# Fitting an antibody to the SunI-like PH domain

How can an antibody grip a surface where charged side chains sit beside hydrophobic ones? Covering nonpolar atoms is generally favorable, but each polar group stripped of water needs a new partner. That is the problem posed by this site on the Sublancin immunity protein SunI-like PH domain-containing protein from Bacillales.

Target sequence: MFTPSISVRKINDNLIIKWQLSHFTVPLEDILEVTEDDTYGGKEANAIRIGPPYGTTDRIFIKTTNKNYLLFTSNAPAILNEINS

The binder is an antibody Fv, with heavy (HC) and light (LC) variable domains each numbered sequentially.

Starting design: VH: QVQLVQSGAEVKKPGASVKVSCKASGYDFKIYRMNWMRQAPGQGLEWMGWIFGILKYIKYADKFQGRVTFTLDTSISTAYMELSRLRSDDTAVYYCARLSLHGEKARDYWGQGTLVTVSS VL: DVVMTQSPLSLPVTLGQPASISCRSSQSVLHSEGNTYLHWYLQKPGQSPQLLIYKASNRYSGVPDRFSGSGSGTDFTLKISRVEAEDVGVYYCMQSVKYPRTFGQGTKLEIK

Predicted starting complex, target first:
Amino acid sequence: MFTPSISVRKINDNLIIKWQLSHFTVPLEDILEVTEDDTYGGKEANAIRIGPPYGTTDRIFIKTTNKNYLLFTSNAPAILNEINS
Amino acid sequence: QVQLVQSGAEVKKPGASVKVSCKASGYDFKIYRMNWMRQAPGQGLEWMGWIFGILKYIKYADKFQGRVTFTLDTSISTAYMELSRLRSDDTAVYYCARLSLHGEKARDYWGQGTLVTVSS
Amino acid sequence: DVVMTQSPLSLPVTLGQPASISCRSSQSVLHSEGNTYLHWYLQKPGQSPQLLIYKASNRYSGVPDRFSGSGSGTDFTLKISRVEAEDVGVYYCMQSVKYPRTFGQGTKLEIK
């Protein structure tokens, strides 16, 4: 049984987000907000959606000067710990 | 209801350091950037940089790199700016501010300012 | 650095008359994602700066509709349709597209 999880790391002033075959590089200086609030996902229709929306309860919204990211996860604390590392 | 309250005025000699505090209330200050600006008497505004608590990331203006340090104490919702090796041309009012200008709606909040006077 | 140049630097105006302030940037302040990060502030005497206009043309909450911003690329204008006594102070443009963030020199508006 294989259940891929969202991988988030801070490397060389970038946030590196991976899920399945997807790979995103987000410069830290472009990040405006990081919140645990699914109301942004509902109002920010153009966000890049990462992770499975079904069967997950946690949402992390990353607002940037370019693209926005909405992460669907059951383990937001782990992802936030990597962001705050 | 958002409020930024800064520490009081300071008088320093050249070569000393100063640490200005900025206490935030009414929002979770670590999830937004805290900017620092200064304004010399009778002069315009100059951006010094920002600190972003949740990312543990700081952006300094190149001019101040090596002399300025931004820190946070999240337990008391307070940001600090320390400027070292002070010169007379560092005399200015120093401001902290949350400048949320890039989203759909702006949120713009400034502290009251802290006068730092550097005199021999 | 992006140099922000305002004109005029001193602007005496008769009450009730229009006023116009120009801001020119040494580089485009249009971000690659399509937003123009040019903002206008007013610093009234003895006060902290307060936001008037953000992203070239959006009025900040509580700002009267006699204030308007326009422009694109490198040339921007703040207009006051009818100057009131409370409009006295120094006006600054500011760009947040590139680091360091930079302000114009200021335009001091006075009632003559």

Each mutant is made from the current lead and compared with it. All structures and effects here are computational predictions, judged at the binding interface rather than measured.

## 1. HC G53Y and HC Y57I

What happens when CDR-H2 gains a tyrosine at one position and gives one up at another?

The mutant ranks far lower than the start and has no reliable modelled pose. In the start, HC G53 only grazes target N84, while HC Y57 lies against target D13, L28 and E29. Replacing the flexible glycine may strain the loop, and isoleucine may cover less surface, but the two effects cannot be separated.

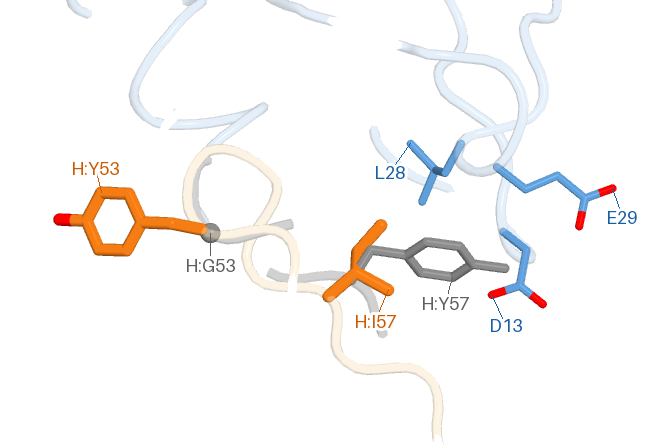
HC Y57I and HC G53Y, with old side chains in gray, new ones in orange, and target D13, L28 and E29 in blue. Dashes in these pictures mark polar contacts in a single prediction; a bond that most other predictions lack is treated as absent in the text.

## 2. HC I31V and HC G103L

How does a shorter side chain in CDR-H1 combine with a new leucine in CDR-H3?

Predicted binding is essentially unchanged, so the start remains the current lead. Valine, like isoleucine, merely brushes target L32, E33 and V34, and it no longer reaches target T35. HC L103 rests against target K63, which glycine hardly touched, without any evident net benefit.

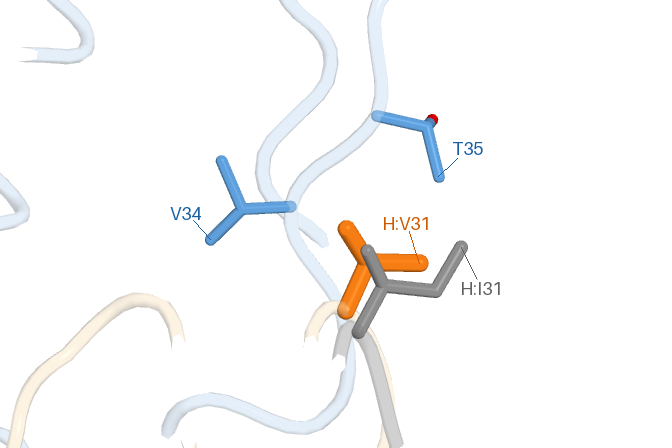
HC I31V beside target V34 and T35.

## 3. HC R33T, HC I54M and HC H102T

What follows from threonines in CDR-H1 and CDR-H3, with a methionine in CDR-H2?

These replacements are predicted to weaken binding greatly, leaving the antibody's placement uncertain. In the current lead, HC R33 hydrogen-bonds to the backbone of target E29 and I31, HC I54 meets target V34, and HC H102 covers target L32 and T65. Threonine's inability to match arginine's reach is one plausible cause.

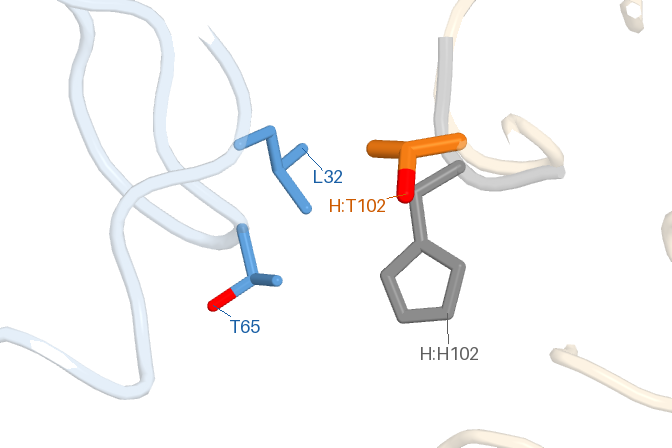
HC H102T near target L32 and T65, with the mutant laid onto the earlier pose.

## 4. HC I31L and HC Y57I

How does HC Y57I fare when its companion is a leucine in CDR-H1?

The pair ranks lower and is set aside. HC L31 gains packing and a backbone-to-backbone hydrogen bond with target V34, while HC Y32 reaches target T35 and HC I54 reaches target I83 and N84. However, HC I57 keeps only target L28, releasing D13 and E29. HC W50 also loses target E29, and LC H31 loses target T65. These losses seem to outweigh the gains.

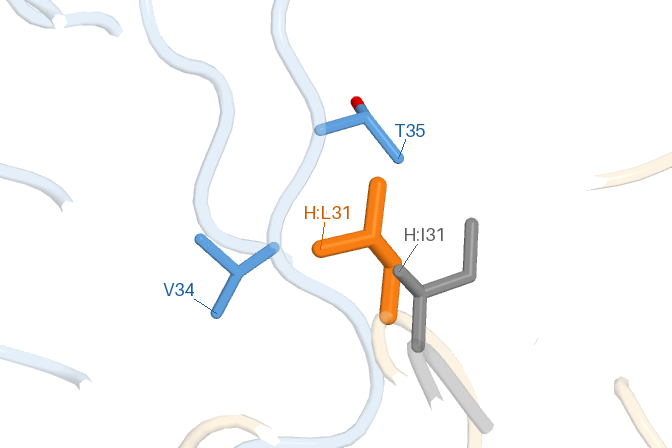
HC I31L beside target V34 and T35.

## 5. LC E33N

What does exchanging an acid for a shorter, neutral amide do in CDR-L1?

It is predicted to strengthen binding, and this mutant becomes the current lead. The glutamate simply lies against target N66, whereas asparagine hydrogen-bonds to the backbone of target T65. An amide can donate a hydrogen bond and a carboxylate cannot, which probably makes asparagine the better partner for this target loop.

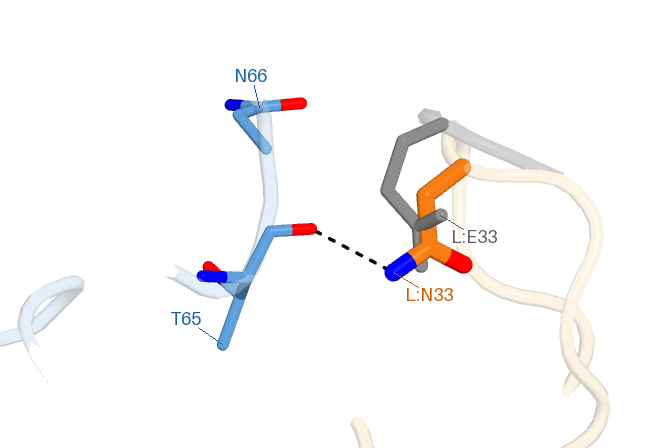
LC E33N beside target T65 and N66.

## 6. HC I31H, HC H102S and LC R101Y

What if CDR-H1 gains a histidine, CDR-H3 trades one for serine, and CDR-L3 takes a tyrosine?

The mutant ranks higher, and all three replacements enter the current lead. Where isoleucine made only glancing contact, HC H31 packs against target V34 and hydrogen-bonds to its backbone through both main chain and side chain. HC Y32 now reaches target T35, HC R33 lies against target L32, and HC K56 bonds to the backbone of target N84.

HC S102 loosens the contact with target L32, and LC position 101 has no lasting target contact before or after. HC H31 is thus the likeliest contributor, although it is not tested alone.

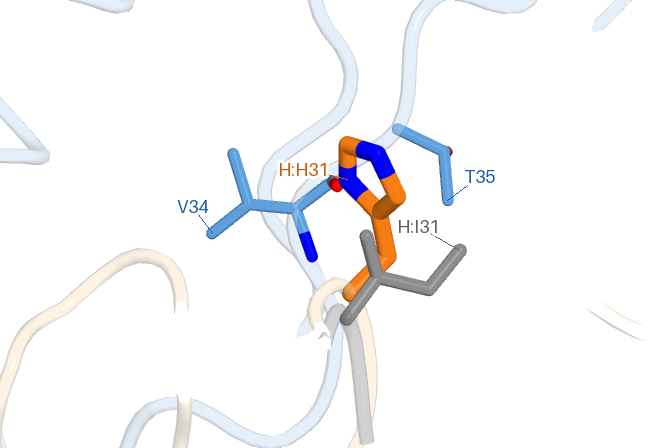
HC I31H beside target V34 and T35.

## 7. HC Y32R, HC R33E and LC Y99D

How does the interface respond to rearranged charges in CDR-H1 and CDR-L3?

The change is expected to hurt badly, and no dependable pose emerges. In the current lead, HC Y32 covers target E33 and T35, while HC R33 and LC Y99 both bond to the backbone of target E29. Putting acids at those last two positions probably repels that glutamate as well as removing hydrogen-bond donors.

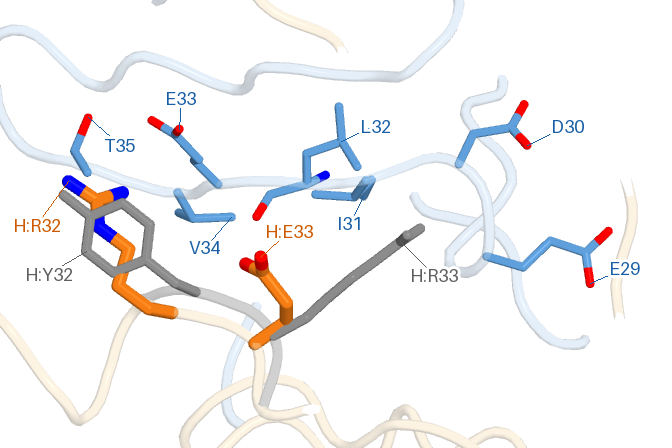
HC R33E and HC Y32R along target E29 through T35, with the mutant laid onto the earlier pose.

## 8. HC I54V

Does trimming one carbon from this CDR-H2 side chain matter?

The ranking hardly moves, so isoleucine stays. Valine still meets target V34 and adds a backbone hydrogen bond to target N84, and HC F52 also reaches target V34. Meanwhile HC K56 loses its bond to the backbone of target N84, suggesting an even trade.

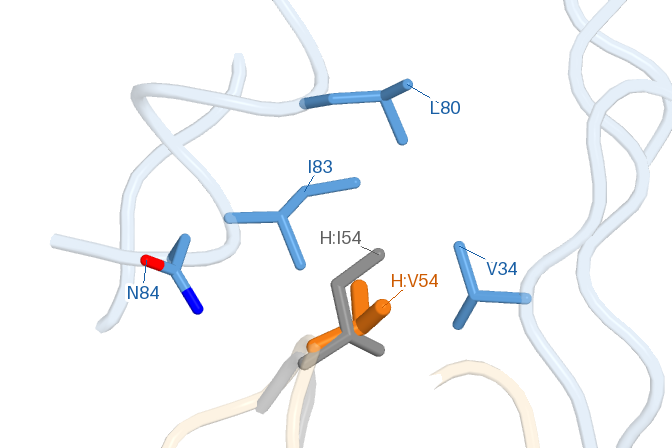
HC I54V among target V34, L80, I83 and N84.

## 9. HC Y57W

What does a larger aromatic ring do at this CDR-H2 position?

It is predicted to weaken binding sharply. Tryptophan keeps target D13 and L28 but loses target E29. That glutamate also loses its packing with HC W50, its salt bridge with HC K59 and its backbone bond with LC Y99. Isoleucine likewise gave up target E29 in mutant 4, so tyrosine's particular shape appears to support this whole cluster.

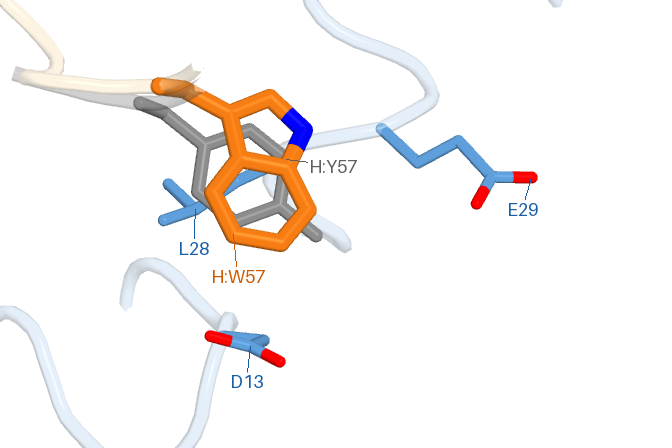
HC Y57W beside target D13, L28 and E29.

## 10. HC R33I and LC Y37S

What results from isoleucine in CDR-H1 together with serine in CDR-L1?

This mutant ranks far lower and cannot be placed with confidence. Isoleucine's side chain cannot reproduce the hydrogen bonds from HC R33 to the backbone of target E29 and I31. Since LC Y37 only skims target T65 in the current lead, losing the arginine is the more likely cause.

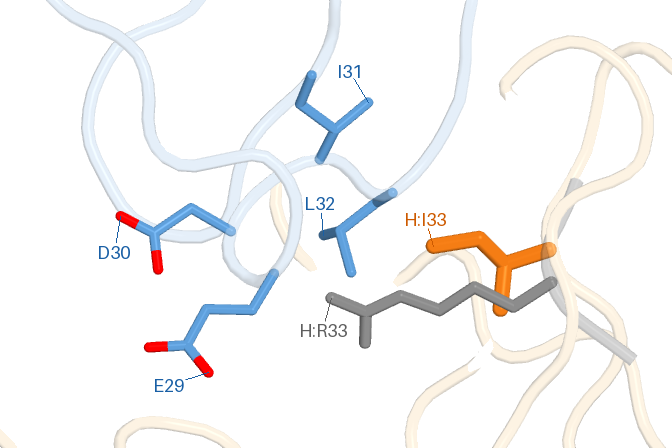
HC R33I beside target E29, D30, I31 and L32.

## 11. HC K56R

How does arginine compare with lysine in CDR-H2?

The two rank about equally, and lysine is retained. Both pack against target N84 and bond to its backbone. Arginine adds a bond to that residue's side chain, but this may do little more than replace a bond to water.

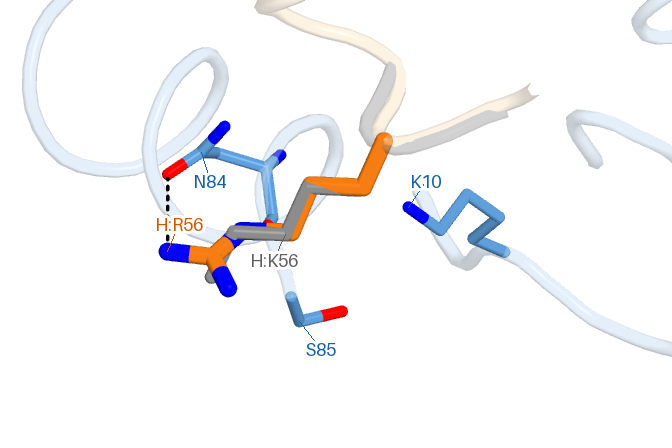
HC K56R near target K10, N84 and S85.

## 12. HC R98K and LC H31N

What comes of lysine at the base of CDR-H3 and asparagine in CDR-L1?

The pair is expected to help, and both join the current lead. LC H31 scarcely touched target T65, whereas LC N31 hydrogen-bonds to target N66. Further bonds form from LC N33 to the backbone of target N66 and from LC Y37 to that of target T65, and HC F52 gains target V34.

HC K98 gives up arginine's faint contact with target E33. The richer LC network is therefore the readiest explanation, though an indirect effect of the lysine remains possible.

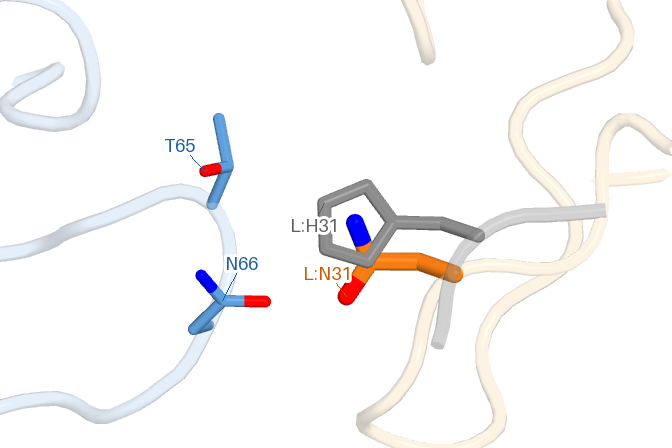
LC H31N beside target T65 and N66.

## 13. HC W50R, HC I54H and HC K59N

How does CDR-H2 fare with arginine, histidine and asparagine at these positions?

Predicted binding is much weaker, with no trustworthy pose. In the current lead, HC W50 packs against target E29, HC K59 pairs with its charge, and HC I54 touches target V34. Arginine might seem a natural partner for the glutamate, but here it apparently cannot offset the combined loss of ring, lysine and aliphatic contact.

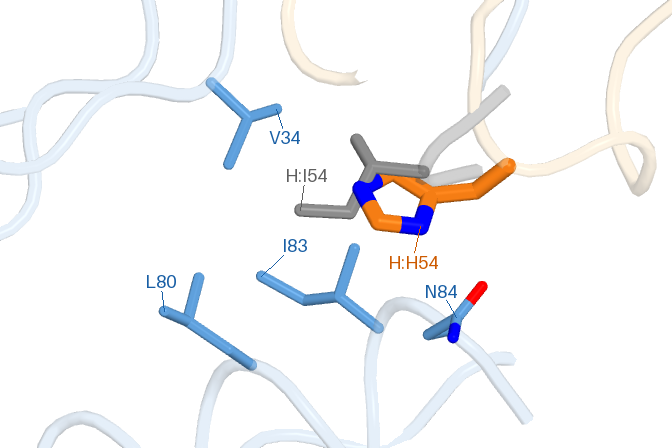
HC I54H among target V34, L80, I83 and N84, with the mutant laid onto the earlier pose.

## 14. HC Y32F, HC K56R and LC Y37K

What happens when HC K56R accompanies tyrosine replacements in CDR-H1 and CDR-L1?

The expected effect is neutral, and the current lead stands. HC F32 still covers target E33 and T35, suggesting that the hydroxyl is dispensable. HC R56 preserves the contacts with target N84. LC K37 loses the packing against target T65 but keeps the bond to its backbone.

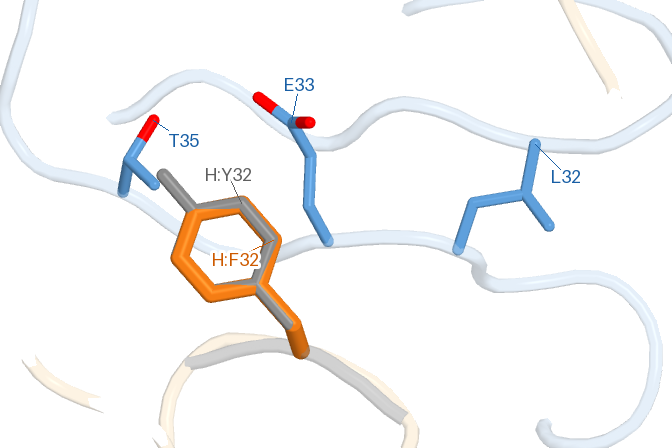
HC Y32F beside target L32, E33 and T35.

## 15. HC H31L, HC R33W and LC N31H

What if CDR-H1 takes leucine and tryptophan while CDR-L1 returns to histidine?

The mutant ranks far lower, and its pose is unresolved. Each replaced side chain makes hydrogen bonds in the current lead: HC H31 to the backbone of target V34, HC R33 to that of target E29 and I31, and LC N31 to target N66. Hydrophobic bulk in CDR-H1 is probably a poor substitute, though no single replacement can be blamed.

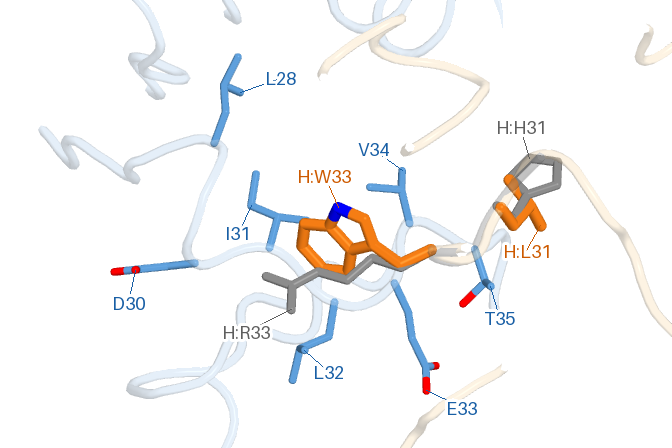
HC R33W and HC H31L near target L28 and D30 through T35, with the mutant laid onto the earlier pose.

## 16. HC L55W

What is the effect of enlarging this CDR-H2 leucine to tryptophan?

It is expected to hurt greatly. Tryptophan retains the backbone bond to target K10 and the contact with target I31, and adds target L15, L28, V34 and I83. Yet HC K56 loses its hold on target N84, and LC N31 loses its bond to target N66. The large ring may shift the antibody enough to spoil contacts elsewhere.

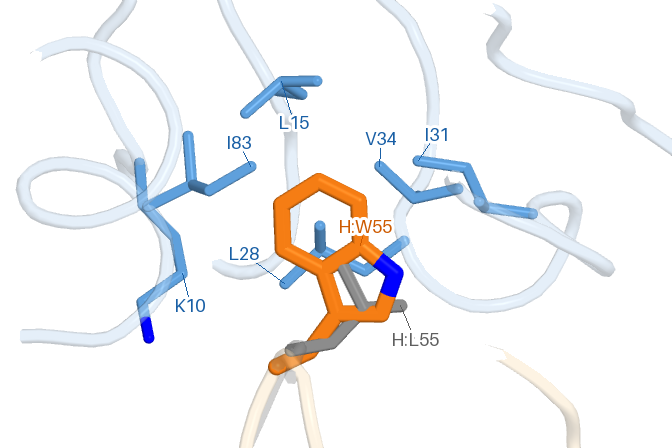
HC L55W among target K10, L15, L28, I31, V34 and I83.

## 17. HC R33N, HC I54L and HC L55D

How does asparagine in CDR-H1 combine with leucine and aspartate in CDR-H2?

The combination ranks far lower, and the antibody adopts a different pose. HC N33 bonds to target N14 instead of E29 and I31. HC L54 leaves target V34 to graze I11 and I16, and HC D55 bonds to target H23 and T25, away from K10 and I31. Shortening the arginine and charging a hydrophobic position plausibly make the original fit untenable.

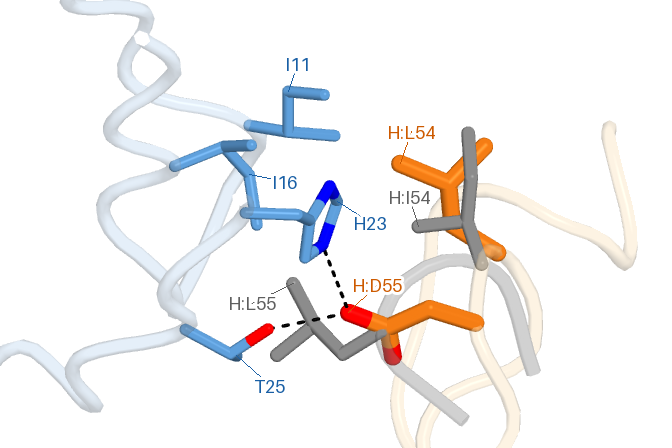
HC L55D and HC I54L near target I11, I16, H23 and T25, with the old binder laid onto the new pose.

## What this target wants

The best design overall is mutant 12, which carries HC I31H, R98K and H102S with LC H31N, E33N and R101Y. It ranks far higher than the start, and its interface is predicted with confidence.

Final design: VH: QVQLVQSGAEVKKPGASVKVSCKASGYDFKHYRMNWMRQAPGQGLEWMGWIFGILKYIKYADKFQGRVTFTLDTSISTAYMELSRLRSDDTAVYYCAKLSLSGEKARDYWGQGTLVTVSS VL: DVVMTQSPLSLPVTLGQPASISCRSSQSVLNSNGNTYLHWYLQKPGQSPQLLIYKASNRYSGVPDRFSGSGSGTDFTLKISRVEAEDVGVYYCMQSVKYPYTFGQGTKLEIK

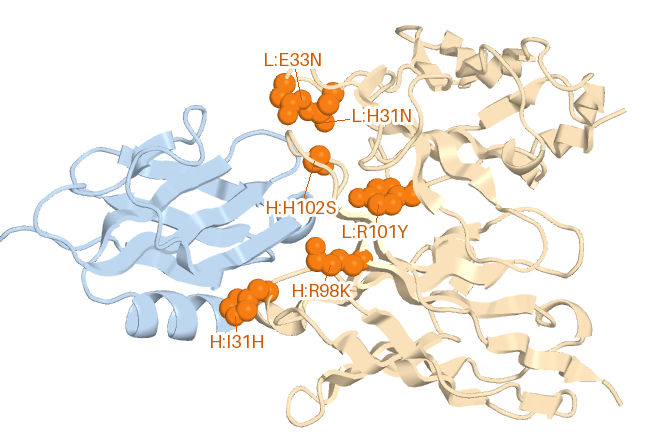
The final complex, with the target in pale blue, the binder in pale orange and side chains that differ from the start as orange spheres.

The predictions favor hydrogen bonds to the target's backbone. Histidine at HC 31 serves target V34, and arginine at HC 33 serves target E29 and I31. Every mutant lacking that arginine ranks far lower, although each carries other replacements too. At the target's T65 and N66 loop, small neutral amides are favored at LC 31 and 33, supported by LC S32 and Y37. The evidence is cleanest for LC N33, which is tested alone.

Target E29 is best accommodated by HC W50, HC Y57 and LC Y99, with HC K59 supplying the opposite charge. The hydrophobic surface around target I31 and V34 suits HC F52 and modest aliphatic side chains at HC 54 and 55. There is some latitude: valine at HC 54, arginine at HC 56 and, in combination, phenylalanine at HC 32 and lysine at LC 37 leave predicted binding about the same.

The predictions argue against tryptophan at HC 55 or 57, an acid at LC 33, and combinations that bring acids to target E29 or strip away its partners. They also disfavor added bulk that costs the interface its existing polar contacts.